# An antibody Fv against a phage ABA sandwich domain-containing protein

The target is a phage ABA sandwich domain-containing protein from a Pseudomonadota bacterium, possibly just one domain of it. The site combines helical surface with loops near both ends of the chain. All structures and binding outcomes here are computed, not measured.

Target sequence: MLKNDPATMPASKTLNNLIAEEFMKLVPWPEQDPWKPGKLFKSRPAVEGEKPKPIEAPDYSGKIAPAWRVLEKINRQHPVELKSDITGQWFVKFGKRSVVGETAPLAICRAALLSLRPAREIEEDSSEY

Starting Fv: VH: EVQLQQSGAELVKPGASVKLSCTASGFNILVYPVHWVKQRPEKGLEWIGRIDLLFGKIKYDPKFQDKATITADTSSNTAYLQLSSLTSEDTAVYYCAGRKTYGLDYWGQGTTLTVSS VL: DIQMTQSPASLSASVGETVTITCRASGNINNRLAWYQQKQGKSPQLLVYNANTLKDGVPSRFSGSGSGTQYSLKINSLQPEDFGSYYCQHAYSSPWTFGGGTKLEIK

The predicted pose of the binder on its target:
């Protein structure tokens, strides 16, 4: 009778690519290798004069150091809170919105993607994270 | 530039099933929900439901709960509407629509479904 | 479920006239109301959201108003390109529902 909901997007290369492209605005590498898995992006050289190299997206959804850079970018436009409860769930609040994830990197990535939606509107579905 | 490209017109027999598609470009269905809307010829608009892949949720108007199944394929950025046990009441134009503001601000061109014996 | 009652169902008016279409919700929708225009043979187009905010590019002769359960779309100085159907829609709760529509015919 009731239809199953799709699975939530897990920590994955797919989520990392999405964060890289849609939120962090990394530029896709022009020559993608159709024989290799994973999407390539231009690196951002730290040293003046170095040329970009092809890289995979940072592991935003799986590792806290890349995820922290995502959180810092959210924080440029919103006050943020990051907390956990004793069950091990992680919560990210930004502005008036909140998301949950089973790890801190995952919750941060979900918050980043939700931040791309209009912040001004209150929807009944924003409570279903 | 956002575009929602829907599959072509369908002519089907009563009792059959059909699966309509909506392929997005400039609009990532992993970020933004996709909605489906029914319109019978020269009649009003009816919201069928939506799929929100970011949170893994599908919502239906109860009137369509046993008629419609909304699915998606993230690798092709495509949403689907499957309609079952077709009757003449299912003859309509079906739209997919996306939302980046409060309302539905991006619409596909519509797919005409004709259920005829 | 919140139902939207839209009136009138049809309307004939001349170019240059001002028309008003009304929409009543069966419960408070807290300004979560949108208006759509659908020209013959085309997809619906969003005109107004949040009851009174015009989408970018919509002519200023369109205006939305209302609160609570009562809402209106006003079209000043009607133009030939304004004929077609108009729908209100609430996005306050699931399911989203549309009004029955208003067919605007221009003479």
């Amino acid at each position: 009778m009731l239809k199953n909901d799709p699975a939530t997007m897990p920590a994955s290369k797919t989520l990392n690519n999405l964060i890289a492209e849609e939120f962090m605005k990394l530029v896709p590498w022009p020559e993608q290798d159709p024989w290799k898995p994973g999407k390539l992006f231009k690196s951002r050289p730290a040293v003046e004069g170095e040329k970009p190299k092809p890289i995979e997206a940072p592991d935003y959804s799986g590792k806290i150091a890349p995820a922290w850079r995502v959180l810092e970018k959210i924080n440029r436009q919103h006050p943020v809170e990051l907390k956990s409860d004793i069950t091990g769930q992680w919560f990210v609040k930004f502005g008036k919105r909140s998301v949950v994830g089973e790890t801190a990197p995952l919750a941060i990535c979900r918050a980043a993607l939700l931040s791309l939606r209009p912040a001004r509107e209150i929807e009944e579905d924003s409570s279903e994270y | 530039e956002v575009q929602l490209q829907q599959s072509g017109a369908e002519l089907v027999k009563p009792g059959a099933s059909v699966k309509l598609s909506c392929t997005a470009s400039g609009f990532n269905i992993l970020v933004y929900p996709v909605h489906w809307v029914k319109q019978r010829p020269e009649k009003g608009l009816e919201w069928i439901g939506r799929i929100d892949l970011l949170f893994g949720k599908i919502k239906y108007d109860p009137k369509f709960q046993d008629k419609a199944t909304i699915t998606a394929d993230t690798s092709s950025n495509t949403a689907y509407l499957q309609l079952s046990s077709l009757t003449s009441e299912d003859t309509a134009v079906y739209y997919c629509a996306g939302r980046k503001t409060y309302g539905l601000d991006y619409w596909g061109q519509g797919t005409t479904l004709t259920v005829s014996s | 479920d919140i139902q939207m009652t839209q009136s009138p169902a049809s309307l004939s008016a001349s170019v240059g006239e001002t028309v008003t279409i009304t929409c009543r919700a069966s419960g408070n929708i807290n300004n979560r109301l949108a208006w759509y225009q659908q020209k013959q043979g085309k997809s619906p187009q969003l005109l107004v959201y949040n009851a009174n905010t015009l989408k970018d590019g919509v002519p200023s002769r369109f205006s939305g108003s209302g609160s609570g359960t009562q809402y209106s779309l006003k079209i000043n100085s009607l133009q030939p390109e304004d004929f077609g159907s108009y729908y209100c829609q609430h996005a306050y709760s699931s399911p989203w529902t549309f009004g029955g529509g208003t067919k605007l015919e221009i003479k």

Numbering runs sequentially along each chain. Each round alters the parent sequence, meaning the best design so far.

## Round 1: heavy-chain G56V

What happens to predicted binding if we go with heavy-chain G56V? It gets much weaker.

This CDR-H2 glycine lightly brushes target D5 through T8. Valine makes no steady contact, the pose shifts, and heavy-chain L53 leaves target P6. The loop may need glycine's small size or backbone freedom.

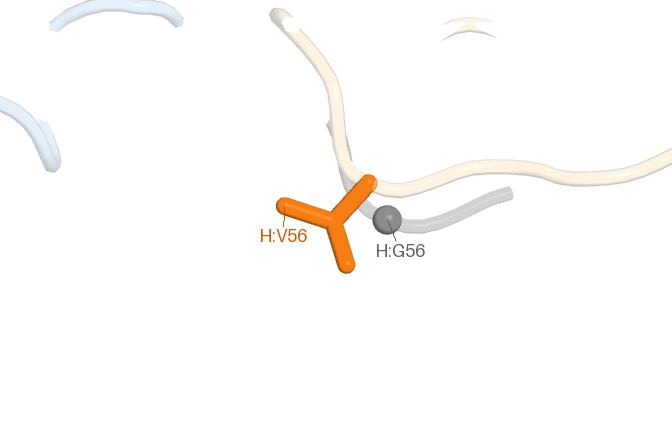
Heavy-chain G56V, with the old binder laid onto the new pose: old is gray, new is orange, and target residues, blue elsewhere, are too distant to draw. Here and below, any dashes link polar atoms that lie close in one sampled model; some don't hold up in repeat predictions, and the text doesn't count them.

## Round 2: heavy-chain T101L

Up, down, or flat: how does heavy-chain T101L affect predicted binding? Flat.

In CDR-H3, threonine grazes target P118 and E121, while leucine grazes only P118. Heavy-chain R50 loses its salt bridge to target D125 at no evident cost. Position 101 seems peripheral, and threonine stays.

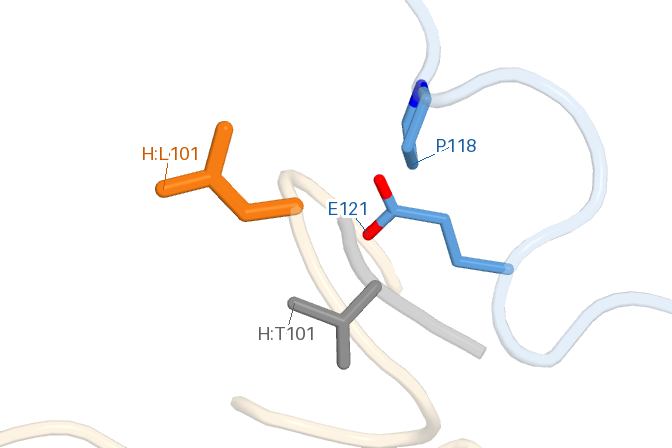
Heavy-chain T101L beside target P118 and E121.

## Round 3: heavy-chain L53A

Is heavy-chain L53A predicted to be a help, a hindrance, or neither? A hindrance.

The CDR-H2 leucine packs against target P6, which alanine hardly reaches. Heavy-chain I58 also loses its backbone hydrogen bond to target D5. Leucine's nonpolar bulk against the proline ring probably steadies this stretch.

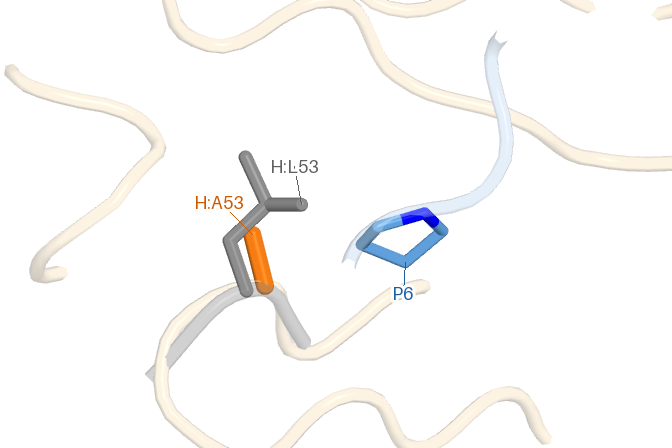
Heavy-chain L53A beside target P6.

## Round 4: light-chain S94T

What does light-chain S94T do to modelled binding? Nothing really; it's roughly unchanged.

Serine in CDR-L3 has no steady contact, and threonine only skims target E124 and E128. Heavy-chain D52 gains a hydrogen bond to target Y129, but the change is not kept.

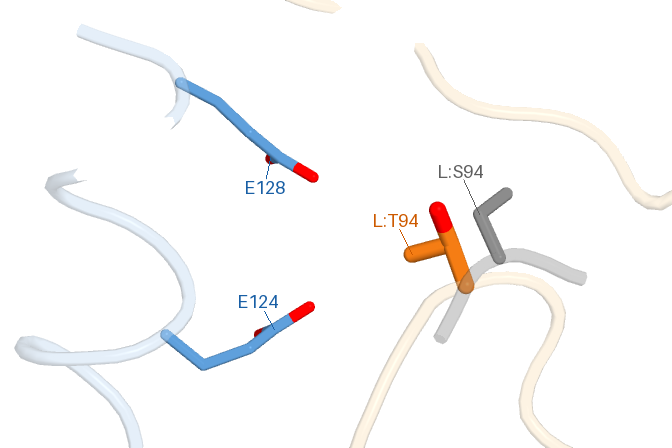
Light-chain S94T beside target E124 and E128.

## Round 5: light-chain S93E

Does light-chain S93E send predicted binding up, down, or leave it flat? Flat.

This CDR-L3 serine brushes target E124, whereas glutamate has no lasting contact. The added charge presumably stays clear of the acidic target loop. Serine remains.

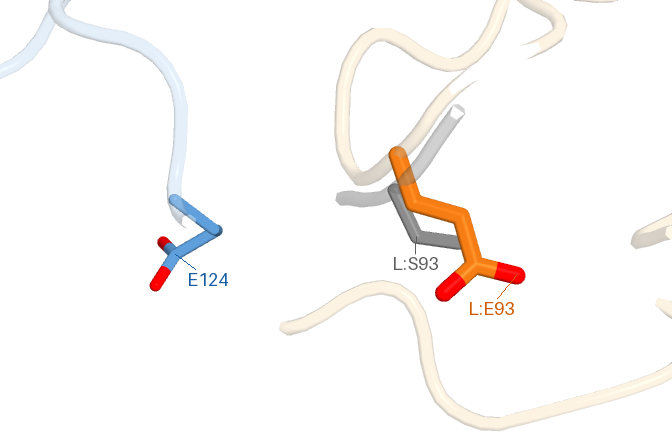
Light-chain S93E beside target E124.

## Round 6: heavy-chain Y32L + light-chain R32N

What is the computed verdict on heavy-chain Y32L + light-chain R32N: help, hindrance, or neither? A major hindrance.

In the parent sequence, the CDR-H1 tyrosine lies against target R117, and the CDR-L1 arginine grazes target E123. The variant cannot be placed reliably, so its contacts are unknown and neither change can be singled out.

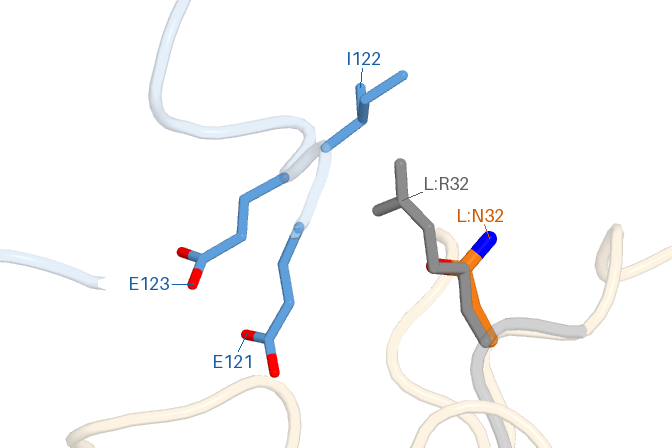
Light-chain R32N near target E121, I122 and E123, with the variant laid onto the earlier pose.

## Round 7: heavy-chain Y32I

What happens to expected binding with heavy-chain Y32I? It gets much weaker.

This change alone leaves the pose uncertain. An aromatic ring offers target R117 a flat face that isoleucine and leucine lack, which could explain round 6 too.

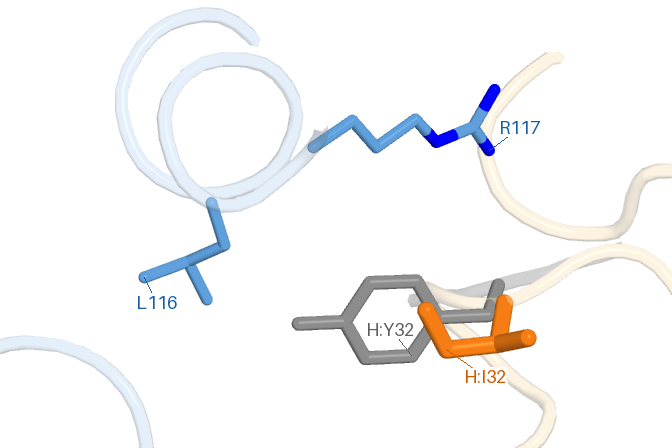
Heavy-chain Y32I near target L116 and R117, with the variant laid onto the earlier pose.

## Round 8: heavy-chain I51L + light-chain T53I

Up, down, or flat: where does heavy-chain I51L + light-chain T53I take predicted binding? Down.

CDR-H2 position 51 loses its faint touch on target P6, while CDR-L2 position 53 has no steady contact either way. The pose shifts, separating heavy-chain L30, V31 and L53 from target M9, L18 and P6, respectively. Those losses may explain the drop, but which change triggers them is unclear.

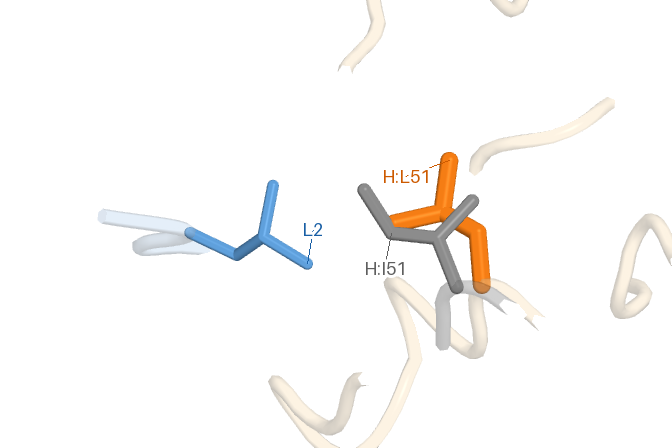
Heavy-chain I51L near target L2, with the old binder laid onto the new pose.

## Round 9: heavy-chain V31T + G103K

Would heavy-chain V31T + G103K help modelled binding, hinder it, or neither? It hinders it greatly.

In CDR-H1, threonine keeps valine's packing on target L116 and backbone hydrogen bond to R117, but loses L18. Neither residue at CDR-H3 position 103 makes steady contact. A hydroxyl may suit the leucine patch poorly, though the lysine could also be responsible.

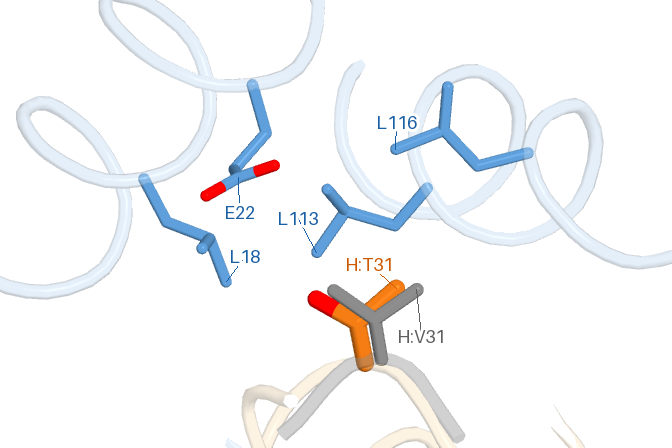
Heavy-chain V31T among target L18, E22, L113 and L116.

## Round 10: heavy-chain Y102F + G103L

What happens to predicted binding if we choose heavy-chain Y102F + G103L? Very little.

Neither original CDR-H3 residue holds a steady contact. Phenylalanine just reaches target P118, and leucine adds no contact. Bulk at 103 thus seems tolerable, but the pair is not kept.

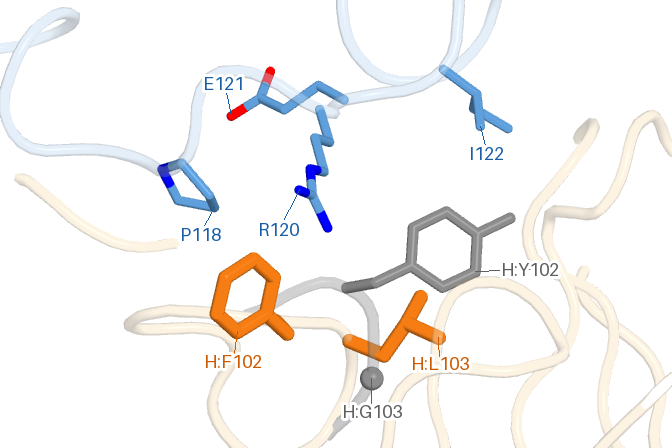
Heavy-chain Y102F + G103L near target P118, R120, E121 and I122.

## Round 11: heavy-chain I51M + light-chain R32Y

Up, down, or flat: how does heavy-chain I51M + light-chain R32Y affect computed binding? Up.

Methionine gives up isoleucine's slight contact with target P6. In CDR-L1, tyrosine packs against target I122, where arginine only brushed E123. Heavy-chain P33 also gains packing on target R117, and heavy-chain R50 a salt bridge to target E128. The ring on a nonpolar side chain is a plausible cause, but neither change is tested alone. Both enter the parent sequence.

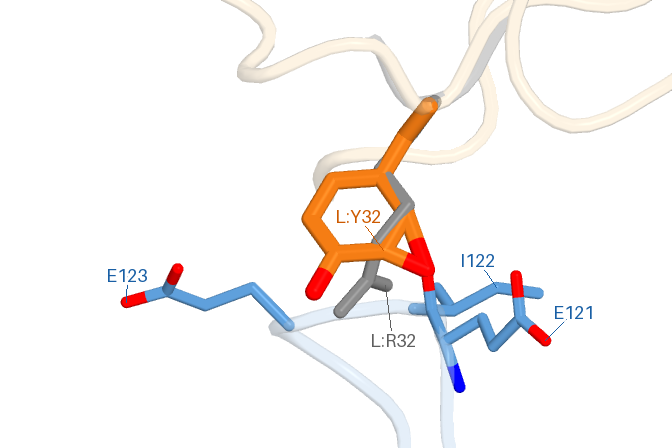
Light-chain R32Y beside target E121, I122 and E123.

## Round 12: heavy-chain G56R

Help, hindrance, or neither: what is the prediction for heavy-chain G56R? A large hindrance.

Unlike glycine, arginine packs against and hydrogen-bonds to target T8 and Y129. However, heavy-chain L30, R50 and L53 lose target M9, E128 and P6, respectively, and heavy-chain R99 nears the like-charged target R117. As with valine, a side chain here seems to disrupt more than it adds.

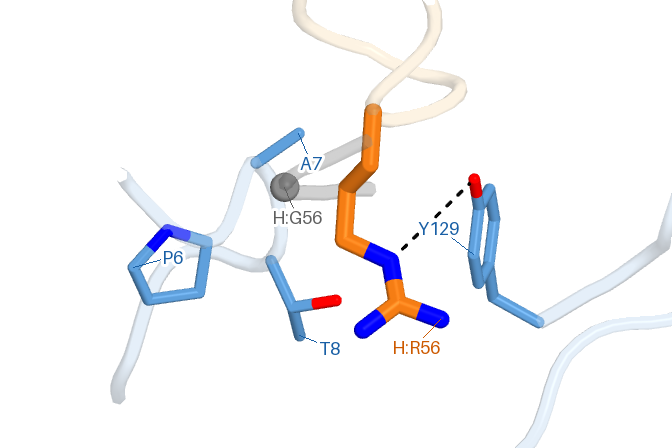
Heavy-chain G56R beside target P6, A7, T8 and Y129.

## Round 13: heavy-chain P33M + G56S

What becomes of predicted binding with heavy-chain P33M + G56S? It weakens sharply.

In CDR-H1, methionine only grazes target R117, against which proline packs. Serine at 56 skims target D5 and P6. The pose shifts, and heavy-chain Y32 and L53 lose target R117 and P6. This fits the other glycine replacements, although P33M may contribute.

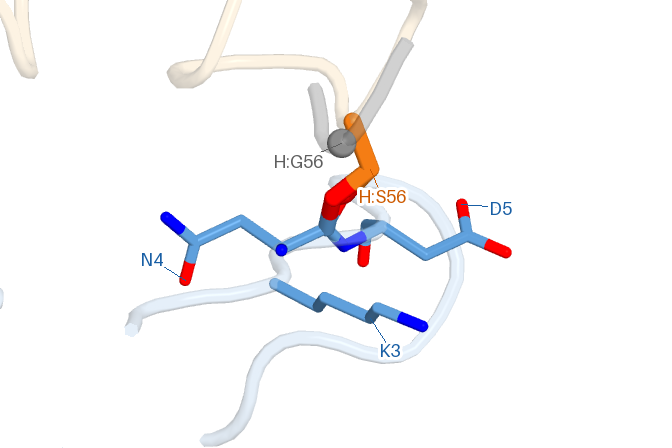
Heavy-chain G56S near target K3, N4 and D5, with the old binder laid onto the new pose.

## Round 14: heavy-chain Y102S

Is expected binding up, down, or flat with heavy-chain Y102S? Flat.

In the current parent sequence, this tyrosine packs against target P118; serine merely brushes P118 and R120. Light-chain N30 and N50 pick up target R120, perhaps offsetting losses such as heavy-chain L54's packing on target L114 and R117. Tyrosine stays.

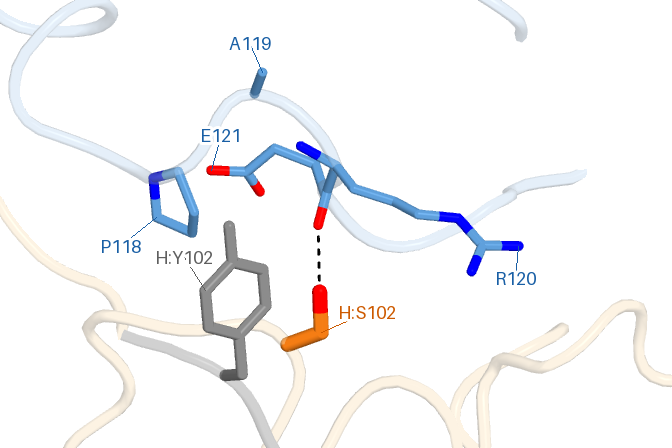
Heavy-chain Y102S beside target P118, A119, R120 and E121.

## Round 15: heavy-chain F55L

What is the predicted verdict on heavy-chain F55L: help, hindrance, or neither? A help.

The CDR-H2 phenylalanine packs against target V99, L114 and Y129, while leucine only grazes T8 and R117. The local contacts do not explain the gain. The smaller residue may let other loops settle: heavy-chain R99 gains a salt bridge to target E124, and light-chain Y92 a backbone hydrogen bond to target R120. F55L joins the parent sequence.

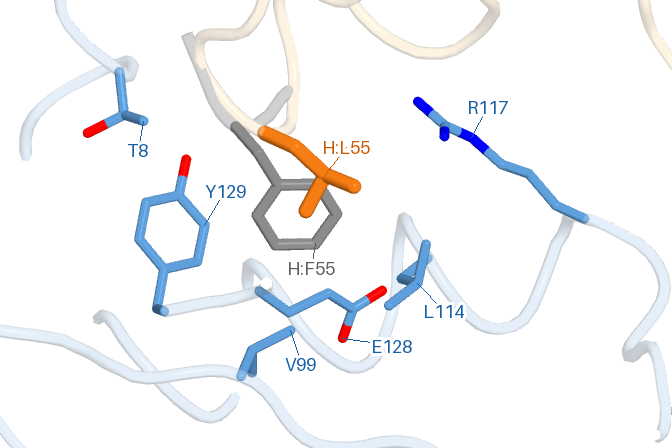
Heavy-chain F55L among target T8, V99, L114, R117, E128 and Y129.

## Round 16: heavy-chain N28H + light-chain W96R

What happens to modelled binding if we go with heavy-chain N28H + light-chain W96R? It gets weaker.

In CDR-H1, histidine turns faint contacts with target L18 and E22 into packing, plus a hydrogen bond to E22. In CDR-L3, arginine loses tryptophan's packing and hydrogen bond with target E124, only skimming E124 and D125 despite its opposite charge. The pose shifts, and contacts with target K3, D5 and P6 are lost. Losing tryptophan is a plausible cause, though neither change is isolated.

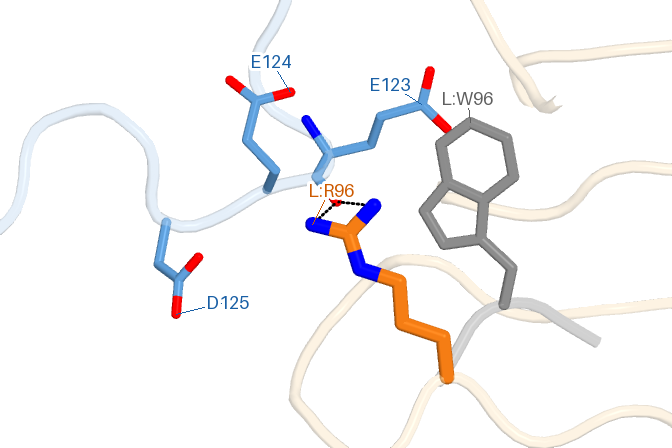
Light-chain W96R beside target E123, E124 and D125.

## The best design

The best design carries heavy-chain I51M + F55L and light-chain R32Y. It is predicted to bind far better than the starting Fv, with a confidently modelled interface.

Final Fv: VH: EVQLQQSGAELVKPGASVKLSCTASGFNILVYPVHWVKQRPEKGLEWIGRMDLLLGKIKYDPKFQDKATITADTSSNTAYLQLSSLTSEDTAVYYCAGRKTYGLDYWGQGTTLTVSS VL: DIQMTQSPASLSASVGETVTITCRASGNINNYLAWYQQKQGKSPQLLVYNANTLKDGVPSRFSGSGSGTQYSLKINSLQPEDFGSYYCQHAYSSPWTFGGGTKLEIK

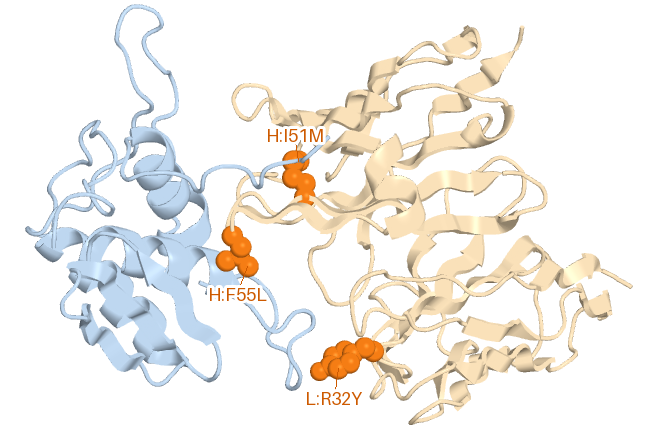
The final complex, with the target pale blue, the binder pale orange and side chains that differ from the start as orange spheres.

## What this target wants

The predictions favor surrounding target R117 with heavy-chain residues: aromatic Y32, P33, acidic D52 and the V31 backbone. They favor nonpolar packing from heavy-chain L53 on target P6, L30 on target M9 and L18, and L54 on target L113 and L114. In CDR-H2, they prefer glycine at 56 and leucine over phenylalanine at 55.

Along the target's C-terminal loop, the best model places light-chain Y32 against target R120 and I122, and light-chain W96 against target E124. Basic heavy-chain R50 and R99 pair with the target's E124 and D125 patch. Heavy-chain 101 and 102 and light-chain 93 and 94 tolerate the changes tried, without predicted gain.

The predictions argue against any side chain at heavy-chain 56, an aliphatic residue at heavy-chain 32, shrinking heavy-chain L53, and adding local contacts at the expense of the existing pose.